Biochemist: The site on small ribosomal subunit protein eS24, from Candidatus Bathyarchaeota archaeon, poses a mixed problem. The target offers greasy surface at Leu15, Leu16, Ala81 and Ile82, but charged Arg17, Arg18 and Glu20 sit close by. A binder must cover the first without leaving the second unpaired. The target sequence is: MKFEVKIMDTKRNDLLRRNEVFFIVSHNGPTPSRIEIREKLANLLRIDVDRVYIVRMKTMTGARNTKGEAHIYDSPEQAKAIEPKHIIARNTPQKEEGEK
The starting binder, a 92-residue minibinder, is: SEKAKLLKNGMKTYKEGEPLYDKYKDDKKLQKLYLRFIRRLNKLMEGEEDDDDDDDYDDDDDDDDDDDYEDYTMKKLKKDMKKLKKKLKKLQ

Here is the predicted structure of the unmutated complex.
């Protein structure tokens, strides 16, 4: 699936030790998954994907653009400590039903 | 105002607790308490609850705490801050 991610703005939240990143995804087909966008952002910023969590995405009706917000934590530990478990679950790849 | 006073005290507690949070990584009670506290402090500062814009347009029926939302958050924050201050004293 081909899509482009562009970072529009970044806001620092020192209290929670994270950056709050606002981005736009340009896509020609269906909206890419949170997992795909998360990995693309991590790659774009050259950071550990475990620091990146997609928290909001909104696609305009009929548009090929999706607006979103990501929380990028200073460490994976901070992310798992602060981000609600529901958001973490939405950002966790379902590779297998391995026991965890 | 009461909210402004609580935010001021909360920021002070956050700054006092941050070095101990970083130092005592093995103290799971401190870690949980501090993290819940800063999360609630942030929520009060932003005046927002969790919102999910695009992939869960769930109704907002599961939280019927109307004009009490800020008051409930303040009540919980005060309770957490009291517990955290007690814990910080023991570690200092």
């Amino acid at each position: 699936m081909k899509f482009e991610v562009k970072i529009m703005d970044t806001k620092r939240n020192d209290l929670l030790r994270r950056n709050e990143v606002f981005f736009i995804v340009s896509h020609n087909g269906p909206t890419p998954s949170r997992i795909e966008i998360r990995e693309k952002l991590a790659n774009l910023l050259r950071i550990d994907v475990d620091r990146v969590y997609i928290v909001r995405m909104k696609t305009m009706t009929g548009a090929r653009n999706t607006k979103g917000e990501a929380h990028i934590y200073d460490s994976p530990e901070q992310a798992k400590a602060i981000e609600p478990k529901h958001i973490i679950a939405r950002n966790t790849p379902q590779k297998e039903e391995g026991e965890k | 105002s009461e909210k402004a006073k609580l935010l001021k005290n909360g920021m002070k507690t956050y700054k006092e607790g941050e070095p101990l949070y970083d130092k005592y990584k093995d103290d799971k009670k401190l870690q949980k308490l501090y993290l819940r506290f800063i999360r609630r402090l942030n929520k009060l500062m932003e005046g927002e609850e969790d919102d999910d814009d695009d992939d869960d347009y769930d109704d907002d029926d599961d939280d019927d705490d109307d004009d009490d939302y800020e008051d409930y958050t303040m009540k919980k924050l005060k309770k957490d801050m009291k517990k955290l201050k007690k814990k910080l004293k023991k570690l200092q």

Structural biologist: One caution first: the structures and the outcomes alike are computed from models and interface scores, not measured, so whether any of these designs really binds is unknown. In the starting model, binder helices 1 and 2 make most of the contacts. Glu18 and Asp22 pair with the target's Arg17, while Leu35, Ile38 and Leu41 cover the greasy patch.

Biochemist: I'm tempted to drop E49L, D51R and D53V from the panel. All three are in a binder loop. Would that mean missing a better binder?

Structural biologist: Yes, keep them; the variant is predicted to bind better, and it becomes the parent sequence. The contacts explain little. Asp51 and Asp53 only graze the target's Arg56; afterwards Arg51 lies near Val55 and Arg56, and Val53 near Arg90, all lightly. The pose also shifts, so no single substitution can take the credit.

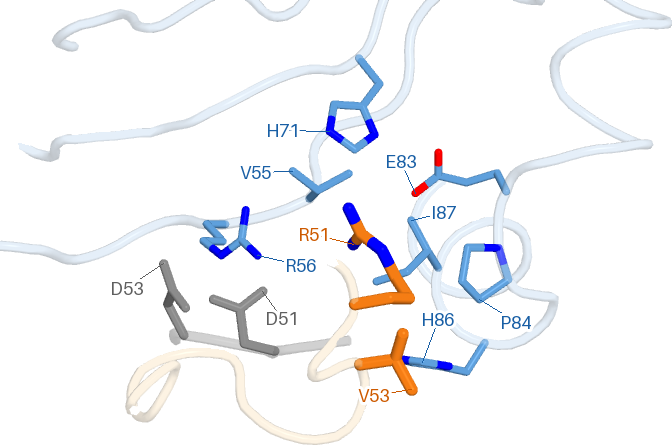
Close-up of D51R and D53V, with old side chains gray, new ones orange and the target's Val55, Arg56, His71, Glu83, Pro84, His86 and Ile87 in blue. These views use one predicted model apiece and draw its polar contacts as dashes; some don't hold up in repeat predictions, and the text doesn't count them.

Biochemist: Relative to that parent, would Y14F, E18V, V53D and D59E together be expected to raise or lower binding to the target?

Structural biologist: Lower it, by a large margin in the predictions, so the parent stays. On helix 1, Tyr14 lies against the target's Leu15 and its side chain hydrogen-bonds to the backbone of Asp14. Phe14 keeps the first contact and loses the second. Glu18 forms a salt bridge with Arg17, whereas Val18 just brushes it. The likely reason is lost polar and charged pairing, though the four changes can't be separated. Loop residues 53 and 59 have no steady contact in the variant.

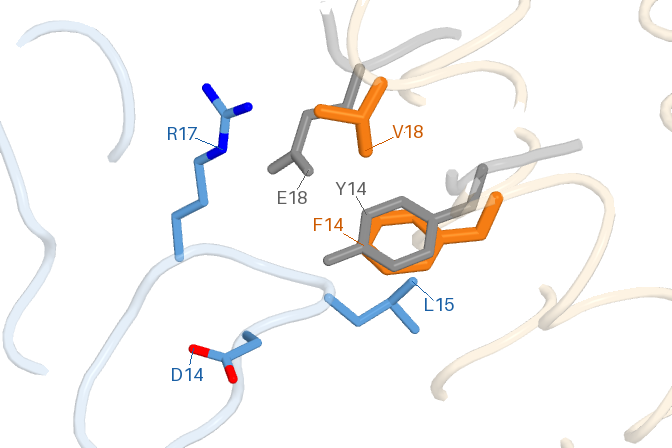
Close-up of Y14F and E18V beside the target's Asp14, Leu15 and Arg17.

Biochemist: What would you expect if Y14F, I38E, L49A and R51K were applied to the parent and then tested against the target?

Structural biologist: Expect much weaker binding, according to the model, which can't place this variant with confidence. The parent is kept. In it, Ile38 on helix 2 nestles among the target's Leu15, Leu16 and Ile82. Glu38 would put a negative charge into that greasy pocket, a probable contributor. Residues 49 and 51 touch the target only lightly in the parent.

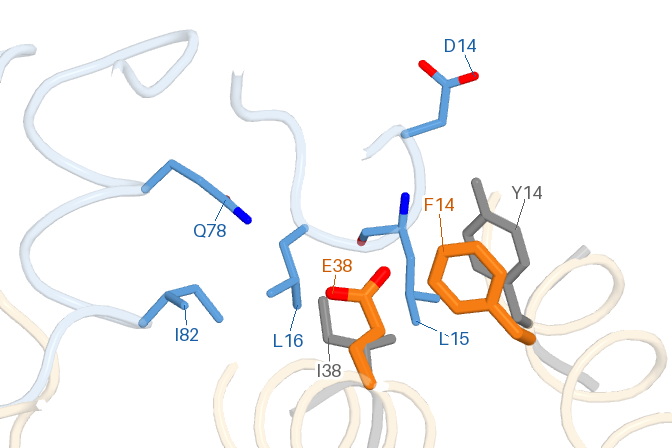
Close-up of Y14F and I38E, laid onto the parent's pose, near the target's Asp14, Leu15, Leu16, Gln78 and Ile82.

Biochemist: I'm tempted to drop E18P and D22S, both on helix 1. Would I be missing a better binder?

Structural biologist: No, drop them; predicted binding falls sharply and no reliable pose emerges. The parent is unchanged. Glu18 and Asp22 both form salt bridges with the target's Arg17, and neither Pro nor Ser carries a charge to replace them. Proline also tends to disrupt helices, so the loss may be structural as well as electrostatic.

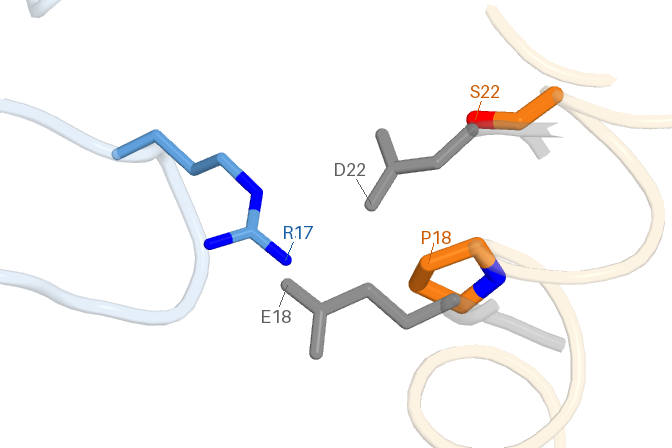
Close-up of E18P and D22S around the target's Arg17.

Biochemist: Would Y14W with I38V raise or lower binding relative to the parent?

Structural biologist: Raise it, most likely; the variant is predicted to be better and becomes the new parent sequence. Trp14 no longer shows Tyr14's hydrogen bond to the Asp14 backbone, but it rests against both Asp14 and Leu15. Val38 still covers Leu15 and Leu16 while giving up Ile82. The larger aromatic surface at 14 may outweigh those losses, but the two substitutions were only modelled together.

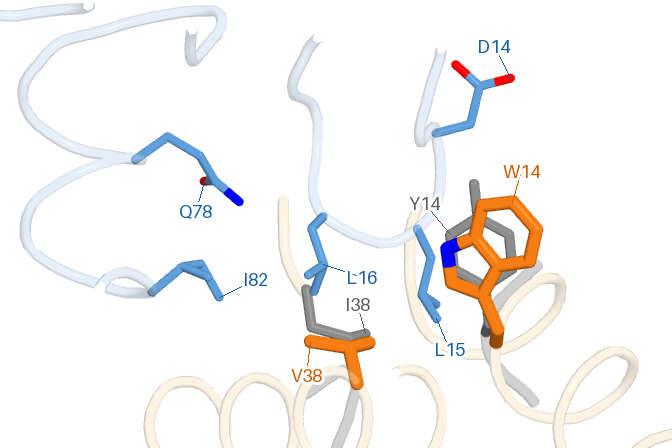
Close-up of Y14W and I38V with the target's Asp14, Leu15, Leu16, Gln78 and Ile82.

Biochemist: And if D22S, L41I and E48N were applied to this new parent, what would you expect?

Structural biologist: Much weaker binding, by prediction, so the parent stands. Ser22 still hydrogen-bonds to the target's Arg17, but the salt bridge is gone. The pose moves, and Glu18 loses its close packing with Arg17 even as Tyr21 gains some. Ile41 stays against Leu15, and residue 48 has no steady contact before or after. The lost charge at 22 is the likeliest reason.

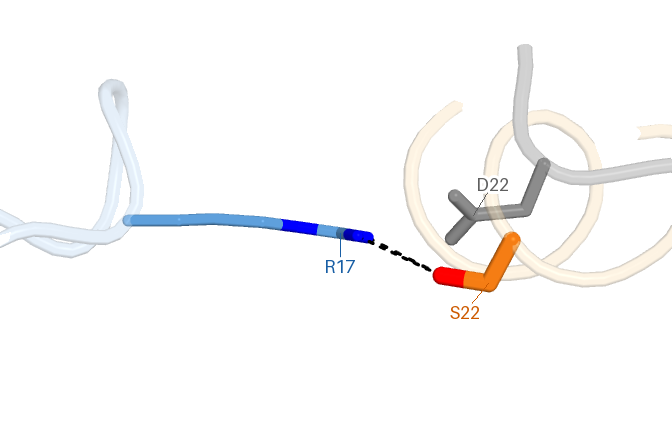
Close-up of D22S at the target's Arg17.

Biochemist: Next, Y21M, R39M, N42E and D54E. I'm inclined to leave them out. Is that a mistake?

Structural biologist: No, leave them out; binding is predicted to be far worse, with no trustworthy pose, and the parent is retained. On helix 2, Arg39 hydrogen-bonds through its side chain to the backbone of Ala81 and lies along Ile82. Asn42 hydrogen-bonds to Asn13 and sits against Leu16. Met39 can't supply that polar contact, and Glu42 adds a negative charge in a region that includes the target's Glu20. Tyr21 makes light contacts, and Asp54 rests on Pro84, so they may matter too.

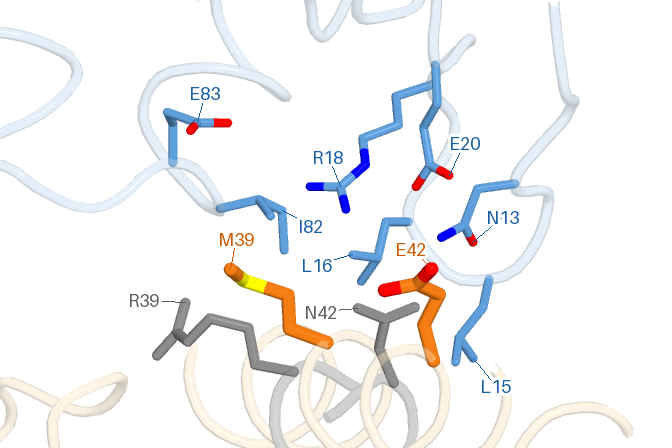
Close-up of R39M and N42E, laid onto the parent's pose, near the target's Asn13, Leu15, Leu16, Arg18, Glu20, Ile82 and Glu83.

Biochemist: Would E18Q and N42F be expected to raise or lower binding?

Structural biologist: Lower it, and substantially, in the computed ranking; the parent remains. Gln18 is close in size to Glu18 but neutral, so it can't form the salt bridge with the target's Arg17. Phe42 is bulkier than Asn42 and can't hydrogen-bond to Asn13 through its side chain. Either could be responsible, and the variant has no dependable pose to settle it.

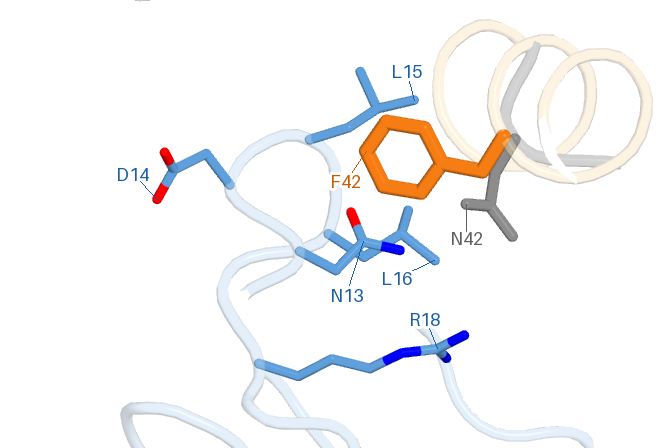
Close-up of N42F, laid onto the parent's pose, near the target's Asn13, Asp14, Leu15, Leu16 and Arg18.

Biochemist: What if Y21F, R39K and E48R were applied and tested?

Structural biologist: Expect roughly unchanged binding, on the model's evidence, so the parent is kept. Lys39 preserves both the hydrogen bond to the Ala81 backbone and the contact with Ile82. Phe21 lies more firmly against the target's Arg17 than Tyr21 does, and residue 48 has no steady contact. Conserving the positive charge at 39 probably helps explain the tolerance.

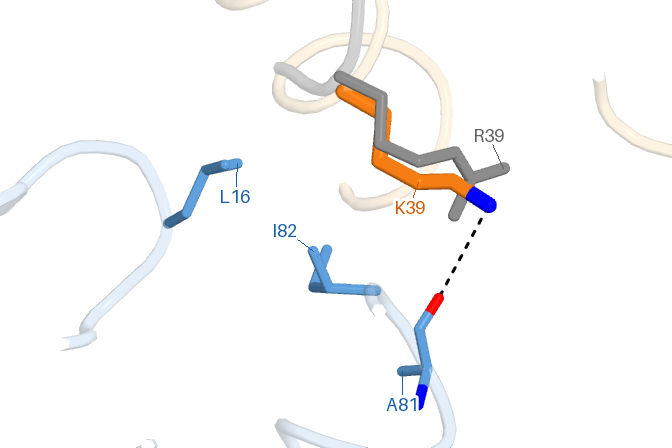
Close-up of R39K with the target's Leu16, Ala81 and Ile82.

Biochemist: I could drop L35G, E46V and Y57I. Would that cost us a better binder?

Structural biologist: No, drop them; predicted binding declines, and the parent holds. Leu35 on helix 2 covers the target's Ala81 and Ile82, while Gly35, with no side chain to speak of, only skims Ile82. That lost greasy surface is a plausible cause. Val46 removes a like charge near Glu20, and Tyr21 gains a hydrogen bond to Gln78 as the pose shifts, but neither rescues the variant. Residue 57 has no steady contact.

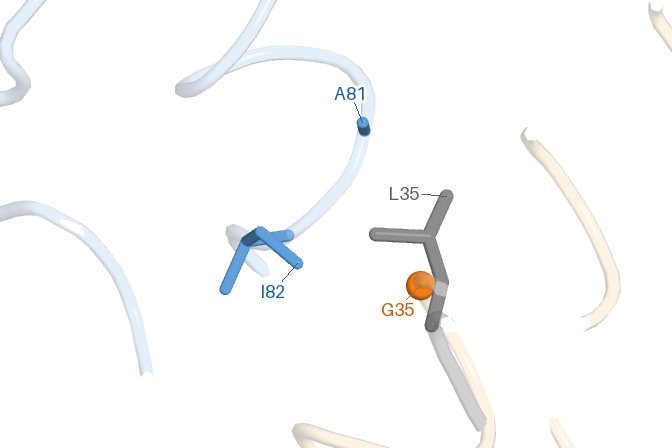
Close-up of L35G beside the target's Ala81 and Ile82.

Biochemist: Relative to the parent, which way would E18S, Y21A, L41F and N42M move binding?

Structural biologist: Down, and by a lot, if the predictions hold; the parent is unchanged. Ser18 has no charge for the target's Arg17, Ala21 is much smaller than Tyr21, and Met42 lacks Asn42's hydrogen-bonding group. Phe41 is still greasy but bulkier than the Leu41 that rests on Leu15. With four changes and no confident placement, the blame can't be divided.

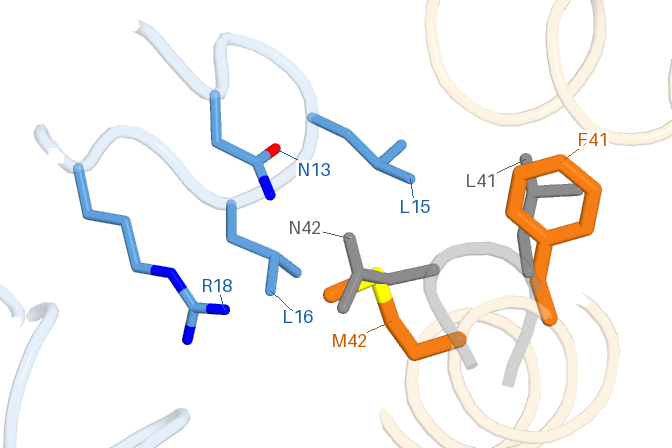
Close-up of L41F and N42M, laid onto the parent's pose, near the target's Asn13, Leu15, Leu16 and Arg18.

Biochemist: What would you expect from G17A, E46N, D65Y and D66Y together?

Structural biologist: Binding about the same, by prediction, so the parent stays. Glu46 sits uncomfortably near the target's Glu20, and Asn46 removes that like charge while lightly touching Asn13. The relief seems to be worth little here, or is offset by the shift in pose. Residues 17, 65 and 66 have no steady contact either way.

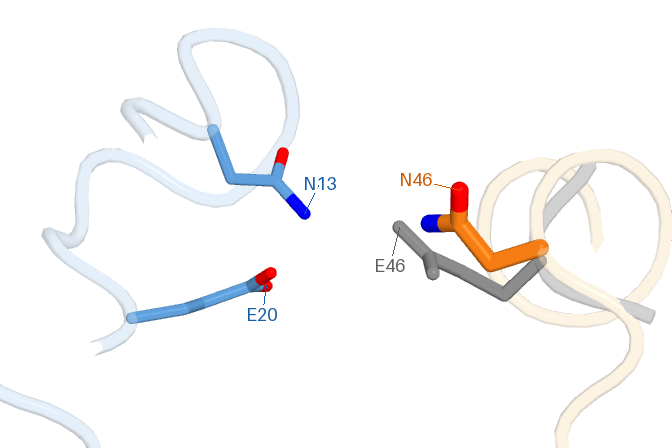
Close-up of E46N near the target's Asn13 and Glu20.

Biochemist: Then Y21S, D22N, R39M and L41T. Should I keep them in the panel?

Structural biologist: No, drop them; the variant is predicted to bind far less well, without a reliable pose, and the parent is retained. Asn22 is neutral where Asp22 pairs with the target's Arg17. Met39 loses the positive charge that Lys39 kept, and Thr41 is smaller and more polar than the Leu41 lying on Leu15. Any of these, or Ser21, could contribute.

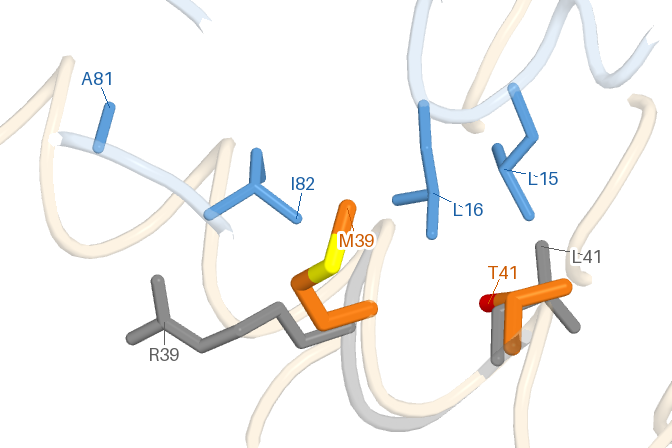
Close-up of R39M and L41T, laid onto the parent's pose, near the target's Leu15, Leu16, Ala81 and Ile82.

Biochemist: Would L41Y with Y57D raise or lower binding?

Structural biologist: Lower it, with a large predicted drop, so the parent stands. Tyr57 has no steady target contact in the parent, which points to position 41. Tyr41 is bulkier and more polar than Leu41, a likely poor fit against the target's Leu15. That remains an inference, since the model gives no confident pose.

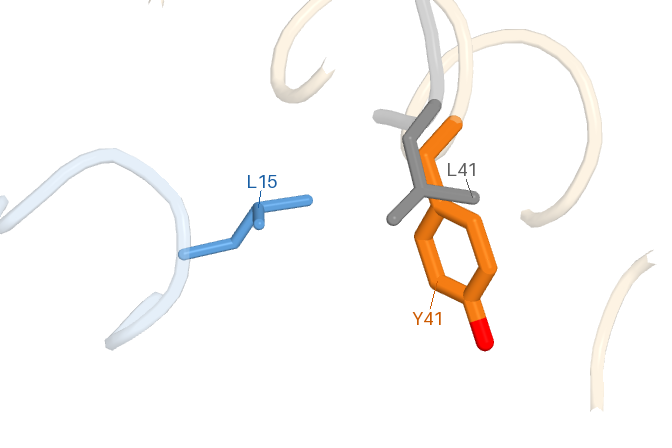
Close-up of L41Y, laid onto the parent's pose, near the target's Leu15.

Biochemist: What happens if K5R, K28A, L35I and V53D are applied to the parent?

Structural biologist: Expect stronger binding, probably; the variant is predicted to be better, and all four substitutions carry forward. Ile35 keeps Leu35's contacts with the target's Ala81 and Ile82. Asp53 lightly meets Pro84 and His86, and Tyr21 now sits against Arg17. Residues 5 and 28 have no steady contact. These modest changes don't clearly explain the gain.

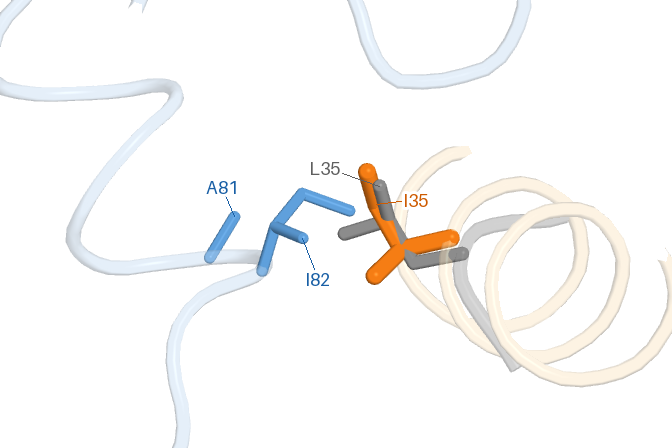
Close-up of L35I against the target's Ala81 and Ile82.

Biochemist: I'm tempted to drop K12R, T73L and L88M too. Would that lose anything?

Structural biologist: Probably not; binding is predicted to be about the same, and the parent is kept. Residue 12 on helix 1 and residues 73 and 88 on helix 3 have no steady target contact before or after, which fits the neutral result.

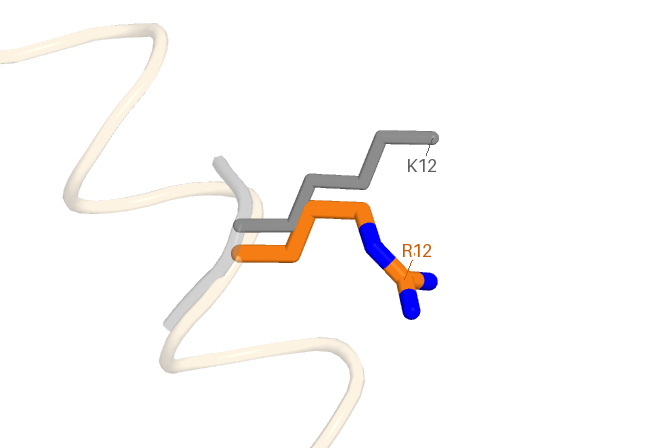
Close-up of K12R, with no target residue close enough to be drawn.

Biochemist: Which sequence is the overall best, then?

Structural biologist: The parent that gained K5R, K28A, L35I and V53D. It also carries E49L, D51R, Y14W and I38V, and position 53 is back to its original Asp. It is predicted to be far better than the starting binder. Its sequence is: SEKARLLKNGMKTWKEGEPLYDKYKDDAKLQKLYIRFVRRLNKLMEGELDRDDDDDYDDDDDDDDDDDYEDYTMKKLKKDMKKLKKKLKKLQ

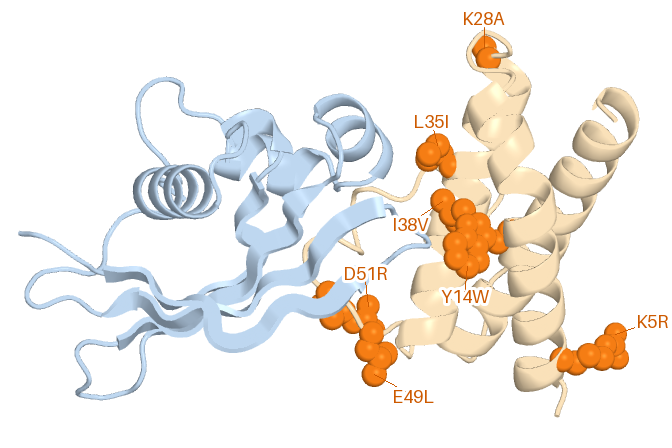
The whole final complex, target pale blue and binder pale orange, with side chains that differ from the start shown as orange spheres.

Biochemist: So what does this target want from a binder?

Structural biologist: The predictions favor acids at 18 and 22, facing the target's Arg17. Every neutral replacement there came with a large predicted loss, though always alongside other changes. They favor greasy side chains on helix 2: Leu or Ile at 35, Ile or Val at 38, and Leu at 41. Avoid Gly at 35 and a charge at 38, and be wary of Phe, Tyr or Thr at 41.

Biochemist: And the remaining contact positions?

Structural biologist: Trp at 14 appears in the best design, while Phe there appears only in poor combinations. Position 39 accepts Arg or Lys, but Met looks risky. Asn at 42 is worth keeping, since Glu, Phe and Met all accompanied large losses. At 21, Phe is tolerated; Met, Ala and Ser remain doubtful. Position 46 seems forgiving, as Asn there was neutral. The loop is harder to read: position 53 changed in both directions within improved variants, so it offers no firm rule.